# Nanobody variants against a CdiA-CT RNase A domain protein

A methionine near the end of a helix offers a hydrophobic foothold on a surface rich in lysines. It belongs to the target, a bacterial CdiA-CT RNase A domain-containing protein from Moraxellaceae, and the binder is a nanobody. All structures and binding effects described here are computed predictions, not laboratory measurements.

Target sequence: MWVHNADCCGVDQKLIDNLSKPLSKSTKDHIIKRHDYNEIRQQIDTIMNKTGKSKQDAFNMLNLSNRTFFNKNWDQNTIVKATEYAKQDAIGKNVTSGNHTVVYRGEKITINISNDRKVSTAYGHYKYNINDF

Starting nanobody: EVQLVESGGGLVQPGGSLTLSCAASGFTVSDDFMAWYRQAPGKKRELVAGISYSVGTLYMDSVKGRFTISRDNAKNSVYLQMNSLRAEDTAVYYCARLLFFYSDDGDDDHWGQGTLVTVSS

Structure prediction before any mutation:
Amino acid sequence: MWVHNADCCGVDQKLIDNLSKPLSKSTKDHIIKRHDYNEIRQQIDTIMNKTGKSKQDAFNMLNLSNRTFFNKNWDQNTIVKATEYAKQDAIGKNVTSGNHTVVYRGEKITINISNDRKVSTAYGHYKYNINDF
Amino acid sequence: EVQLVESGGGLVQPGGSLTLSCAASGFTVSDDFMAWYRQAPGKKRELVAGISYSVGTLYMDSVKGRFTISRDNAKNSVYLQMNSLRAEDTAVYYCARLLFFYSDDGDDDHWGQGTLVTVSS
């Protein structure tokens, strides 16, 4: 027996359809590029090496002053698993859009669900300043 | 296939202006670090300007206030507006897509063919 209309039953079918799929490569790359501490540390080093500019210049170029990060000890696989966990929690709670925060392995993480019911980004809650890189 | 095609180079008098264009295909310019480099005869290739996926820019000191990097996401293109040109700006200018994130697949930076800018009276 199929469900005719998610709105009718209180279940957003678009949410289920879109969030039940594994994260796309492009979404994983977006998250990692911006919120993985080890990836950002490498981007800073690479900017400095390829451009000859200072660490402060690289930090400013990447707009890091208000950026939050996953736990620096997490590898990329763990970041993806945390994001997938948060997606399943959002489905179970019928979170249709906006920020959704969960605890995974004792760490607070947040995903953002776009109005078309897709994960737009995910991030941790660690703050780092230039001296931490 | 990633491609970068520069255009807009030419001969210009000192004090003049020139706009370089870089049309990109095979990737989205707003997702990467895009840069303009230049190479004068007998010199090493050097960064002129860069623009990051997070909209931050950087410039070599000698071009600050004279050159402006920008991008047009609808045209998937990057531009270099060069004003107040000087003889020392004479070089071949290259558009580049720089690989700045951690990667395990062996991707390399991508470079265009270059466009010649000559500043001469």

Residues are numbered sequentially along each chain, not by an antibody scheme. The methionine is target Met61, and binder Phe33, Ser52 and Leu58 gather around it. Binder Tyr53, in CDR2, lies among target Lys33, Arg34, Gln43 and Leu62, while CDR3 covers the target's helical stretch from Glu39 to Lys50. Every replacement is in the binder, and each variant is built on and compared with the baseline, the best design so far.

1. Phe100Leu, in CDR3, scores far above the starting design. The phenylalanine lies against target Gln43, Thr46, Ile47 and Lys50, and leucine keeps all but the lysine. Binder Leu98 now packs against that lysine, while binder Phe33 reaches target Thr51 and framework Leu47 reaches target Lys53. The smaller hydrophobic side chain probably lets the surrounding surface settle closer to the helix. This variant becomes the baseline.

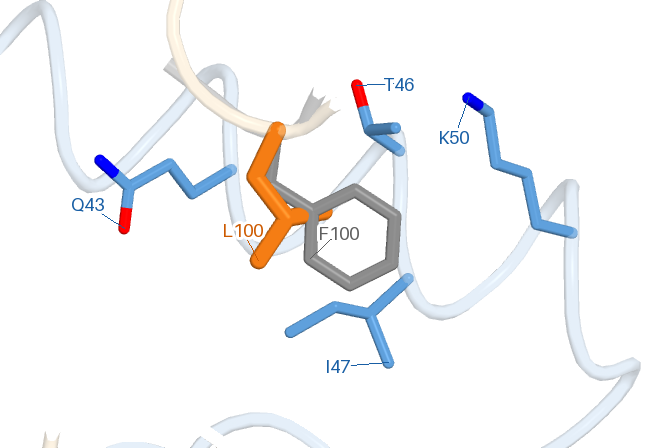
Phe100Leu beside target Gln43, Thr46, Ile47 and Lys50, with the old side chain gray, the new one orange and target residues blue. Only one of the repeated predictions is pictured each time, with dashes for its possible hydrogen bonds; only those that persist from model to model count as bonds in the text.

2. Ser54Gly with Thr57Leu, both in CDR2, is predicted to bind far worse. Ser54 hydrogen-bonds to the backbone of target Met61 and Leu62 and, through its own backbone, to Asn63; glycine only grazes Asn63. Thr57 has little contact with target Met61, and leucine finds no lasting partner. The lost hydrogen bonds are the likelier cause, though the replacements are not tested separately. Neither is kept.

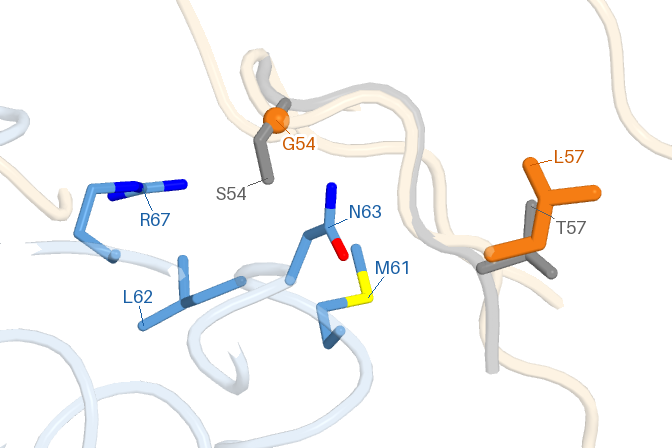
Ser54Gly and Thr57Leu with target Met61, Leu62, Asn63 and Arg67.

3. With Leu99Met and Leu100Pro in CDR3, predicted affinity is lower. The backbone hydrogen bond from position 99 to target Lys50 fades to a glancing contact, and proline gives up the packing on target Gln43, Thr46 and Ile47. Binder Phe101 and Tyr102 also change partners, which suggests that proline's constrained backbone reshapes the loop. The baseline stands.

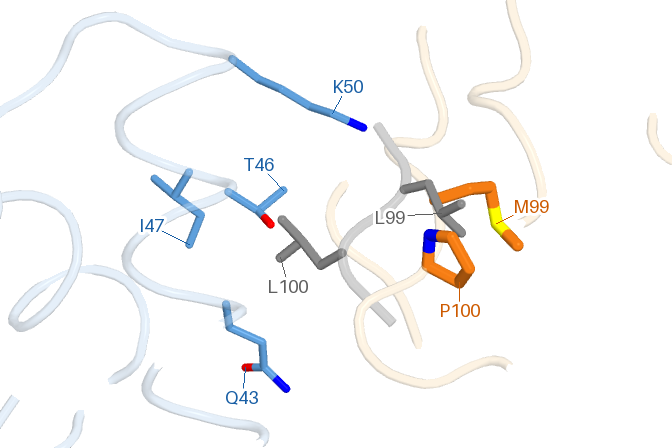
Leu99Met and Leu100Pro with target Gln43, Thr46, Ile47 and Lys50.

4. Gly50Gln in CDR2, together with Leu99Asp and Asp109Tyr in CDR3, scores far below the baseline. Beforehand, Gly50 just brushes target Met61, while target Lys50 is held by the Leu99 backbone and a salt bridge from Asp109. The variant cannot be placed reliably on the target, so there are no new contacts to interpret. Crowding at position 50 or loss of the salt bridge could contribute, and all the replacements are dropped.

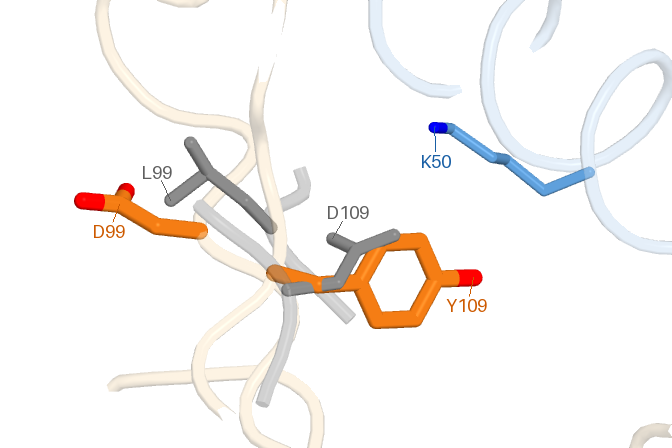
Asp109Tyr and Leu99Asp with target Lys50.

5. Leu100Ile with Phe101Ser is predicted to bind better. Isoleucine stays on target Thr46 and Ile47 but leaves Gln43. Where Phe101 spreads across target Asp29, Ile32, Lys33 and Glu39, serine rests against Lys33 and hydrogen-bonds to Glu39. Binder Tyr102 takes over the vacated surface, packing on target Asp29 and Ile32 and hydrogen-bonding to the aspartate. Hydroxyl groups plausibly suit these acidic residues better than a bare ring does. Both replacements enter the baseline.

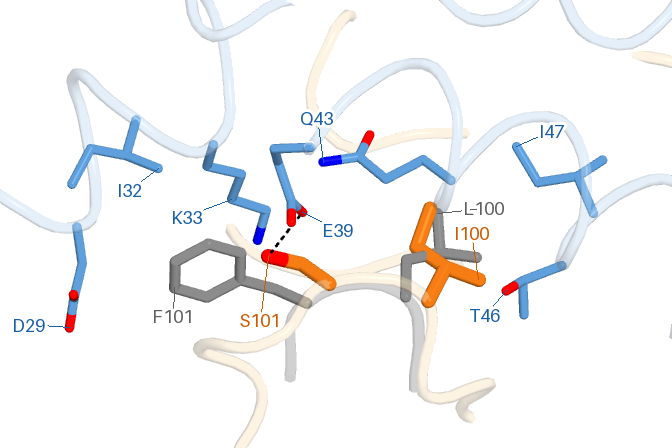
Leu100Ile and Phe101Ser with target Asp29, Ile32, Lys33, Glu39, Gln43, Thr46 and Ile47.

6. Leu58Phe in CDR2 and Tyr102Leu in CDR3 together lower the predicted affinity. Phe58 retains target Lys53 and Met61 and adds Thr51, but the salt bridge from binder Asp61 to Lys53 disappears. Leu102 cannot reproduce the tyrosine's hydrogen bond, and it leaves target Asp29, Ile32 and Glu39 for Gln42. Either loss could account for the result, and the pair is set aside.

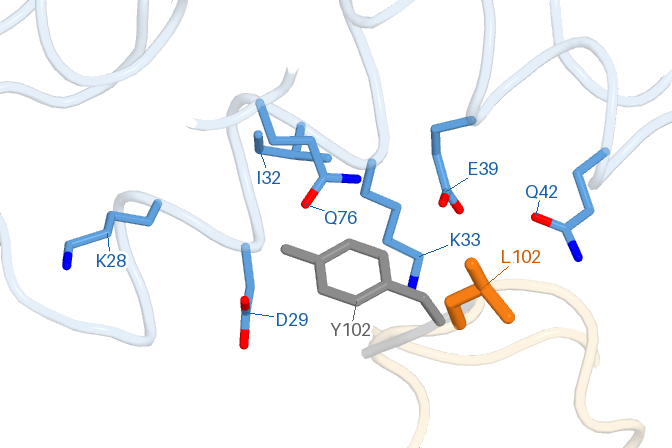
Tyr102Leu with target residues including Asp29, Ile32, Glu39 and Gln42.

7. The CDR2 combination Ser54Trp, Thr57Tyr and Leu58Asn scores far below the baseline. Tryptophan lies against target Arg34, Asn63 and Arg67 but forfeits the serine's hydrogen bond to the Leu62 backbone. Position 57 remains marginal. Asn58 hydrogen-bonds to target Lys53 and contacts Asp57 and Met61, while binder Asp61 again loses its salt bridge. The new contacts apparently cannot repay these losses, and a polar amide may suit the methionine less well than leucine. Nothing is carried forward.

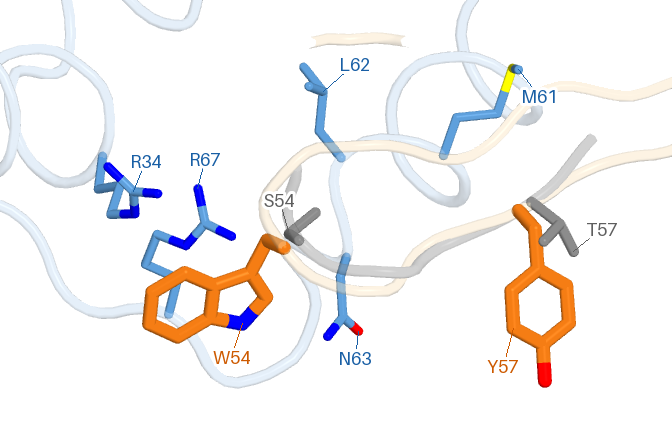
Ser54Trp and Thr57Tyr with target Arg34, Met61, Leu62, Asn63 and Arg67.

8. Ser52Leu in CDR2 with Tyr102Asp in CDR3 is predicted to bind worse. Leucine trades a hydrogen bond to the target Met61 backbone for packing on Met61 and Leu62. Asp102 hydrogen-bonds to target Gln42 and abandons the tyrosine's patch, perhaps repelled by Asp29 and Glu39. Binder Asp31 and Tyr53 also lose their hydrogen bonds to target Lys33, so the disturbance extends beyond the replaced residues. The baseline is unchanged.

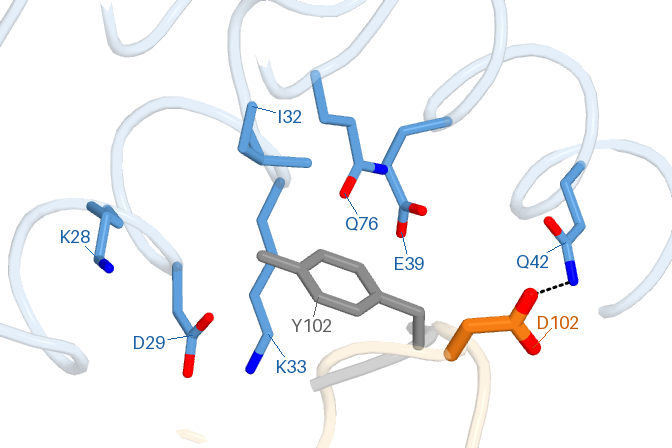
Tyr102Asp with target residues including Asp29, Ile32, Lys33, Glu39 and Gln42.

9. For Phe33Ile in CDR1 with Ser52Arg in CDR2, predicted affinity is far lower. Isoleucine keeps target Ile47 but loses Met61, while arginine preserves the bond to the Met61 backbone and packs on Met61 and Leu62. Binder Asp104 gains a salt bridge to target Lys25, yet binder Asp31 and Tyr53 again let go of target Lys33. That loss accompanies both larger residues at position 52, suggesting that bulk there displaces the neighbors. Neither replacement is retained.

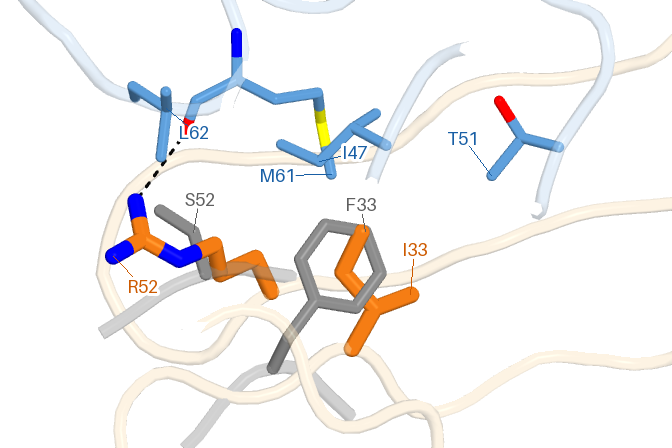
Phe33Ile and Ser52Arg with target Ile47, Thr51, Met61 and Leu62.

10. Asp31Thr in CDR1 with Ser54Glu in CDR2 scores about level with the baseline. Position 31 bonds to target Lys33 through its backbone, which threonine does too. Glu54 loses the bond to the target Leu62 backbone but keeps the one to Asn63 and forms salt bridges with Arg34 and Arg67. Elsewhere, binder Ser101 loses its hydrogen bond to target Glu39, and binder Asp104 its salt bridge to Lys33. Gains and losses seem to cancel, and the baseline stays.

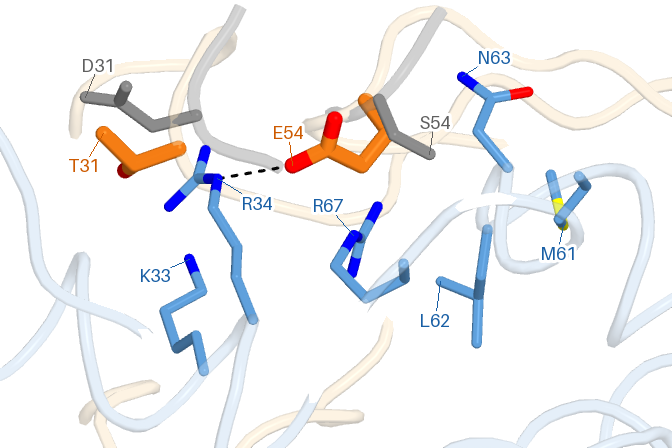
Asp31Thr and Ser54Glu with target Lys33, Arg34, Met61, Leu62, Asn63 and Arg67.

11. Ser101Phe, on its own, is predicted to bind worse. The ring returns to target Asp29, Ile32, Lys33 and Glu39, removing the serine's hydrogen bond to Glu39 and displacing binder Tyr102 from Asp29 and Ile32. This isolates position 101: in this background serine is preferred, probably because it supplies a polar contact and leaves room for the tyrosine. The baseline keeps Ser101.

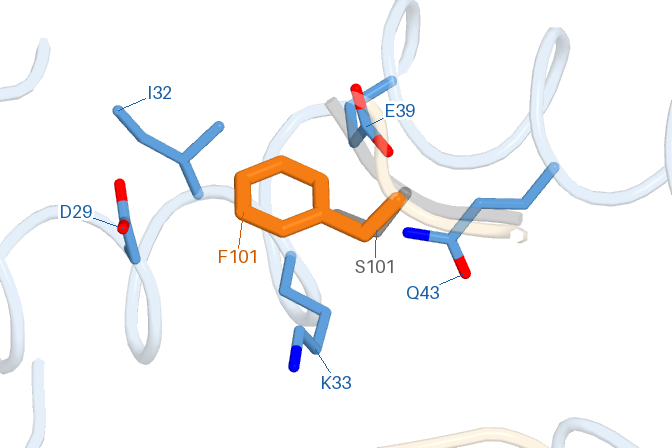
Ser101Phe with target Asp29, Ile32, Lys33, Glu39 and Gln43.

12. Phe33Met, Val55Gly and Ser101Phe, one in each CDR, together score above the baseline. Met33 keeps target Met61 and releases Ile47, and Gly55, like the valine, only skims target Asn63. Binder Ser52 gains packing on Met61, and binder Ser54 gains a hydrogen bond to Asn63. Phe101 covers target Asp29, Lys33 and Glu39, while the displaced binder Tyr102 now hydrogen-bonds to target Lys50. Since Ser101Phe alone is unfavorable, the gain presumably depends on Met33, Gly55 or both, whose flexibility may help CDR2 settle. The whole set joins the baseline.

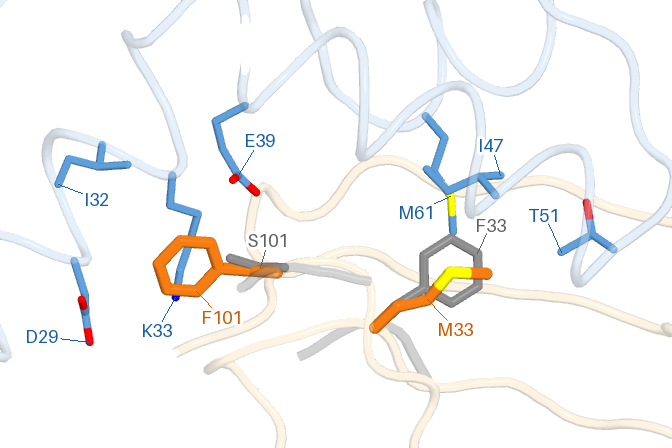
Phe33Met and Ser101Phe with target Asp29, Ile32, Lys33, Glu39, Ile47, Thr51 and Met61.

13. Asp31Arg in CDR1, with Tyr53Gly and Gly56Asn in CDR2, gives a far lower predicted affinity. Tyr53 packs among target Lys33, Arg34, Gln43 and Leu62 and hydrogen-bonds to Gln43 and the Lys33 backbone; glycine replaces none of this. Arg31 loses its hold on Lys33, possibly through charge repulsion. Asn56 gains a bond to the target Asn60 backbone and packs on Met61, but binder Ser54 loses bonds to target Met61, Leu62 and Asn63. Removing the tyrosine is the likeliest cause, though it is not isolated. The variant is discarded.

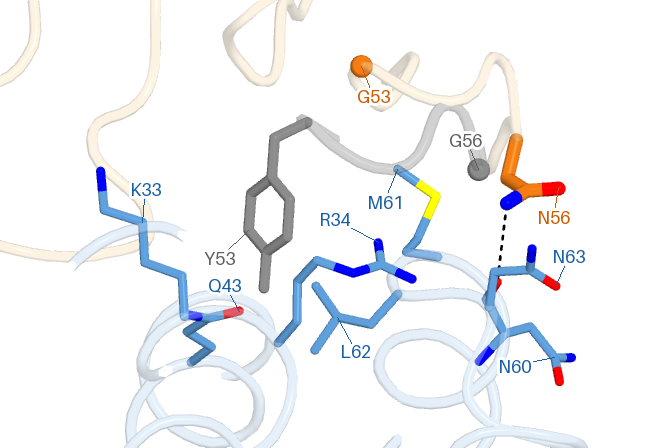
Tyr53Gly and Gly56Asn with target Lys33, Arg34, Gln43, Asn60, Met61, Leu62 and Asn63.

14. Ser103Asn, in CDR3, leaves predicted affinity essentially unchanged. Serine hardly reaches target Lys25, whereas asparagine packs against target Asp29 and hydrogen-bonds to it. The added contact brings no clear benefit, perhaps because it merely replaces bonds to water. Serine is retained.

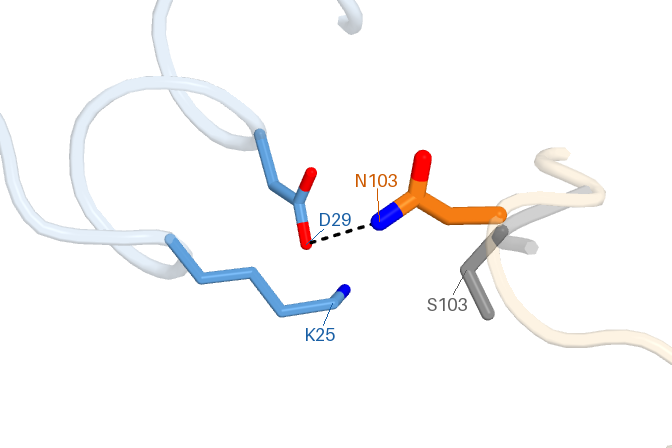
Ser103Asn with target Lys25 and Asp29.

15. Asp108Glu, also in CDR3, scores about the same as the baseline. Neither side chain makes lasting contact with the target and the charge is conserved, which fits a neutral result. The replacement is not adopted.

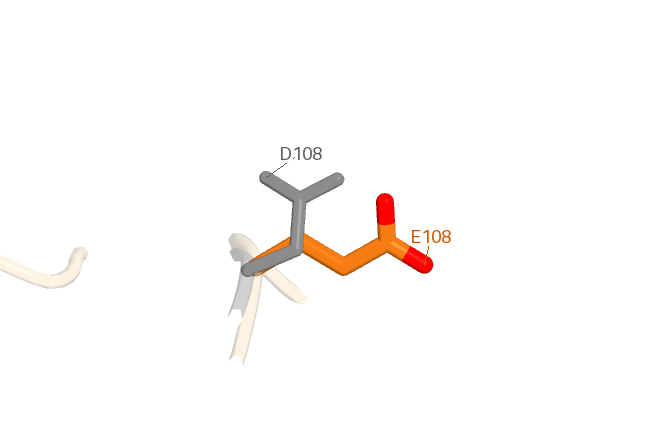
Asp108Glu, with no target residue near enough to be drawn.

The best design overall is variant 12, which is predicted to bind far better than the start and has a confidently modelled interface. Its net replacements are Phe33Met, Val55Gly and Phe100Ile, with position 101 back at phenylalanine.

Final nanobody: EVQLVESGGGLVQPGGSLTLSCAASGFTVSDDMMAWYRQAPGKKRELVAGISYSGGTLYMDSVKGRFTISRDNAKNSVYLQMNSLRAEDTAVYYCARLLIFYSDDGDDDHWGQGTLVTVSS

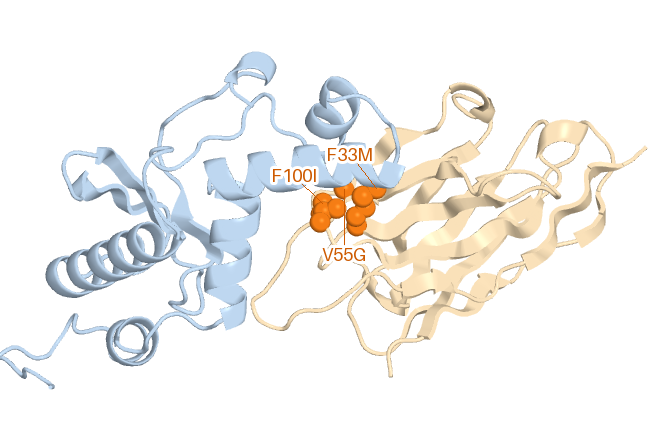
The final complex, with the target pale blue, the binder pale orange and side chains that differ from the start as orange spheres.

Against this target, the predictions favor a medium-sized aliphatic residue, leucine or isoleucine, at binder position 100, facing target Thr46 and Ile47. In CDR2 they favor Tyr53 for both packing and hydrogen bonding, flanked by serines that bond to the backbone of target Met61 and Leu62; glutamate also appears tolerated at 54. Target Met61 is best served by hydrophobic neighbors, binder Met33 and Leu58, in a design that also carries Gly55. Binder Asp61 and Asp109 supply opposite charges for target Lys53 and Lys50. Position 101 depends on context: serine is preferred alongside Phe33 and Val55, while phenylalanine works alongside Met33 and Gly55, and Tyr102 finds a hydrogen bond in either arrangement.

The warnings come from combined replacements and are therefore less certain. The predictions disfavor bulk at binder position 52, glycine at 53 or 54, tryptophan at 54, proline at 100, and giving up Leu58, Tyr102 or the contacts with target Lys50.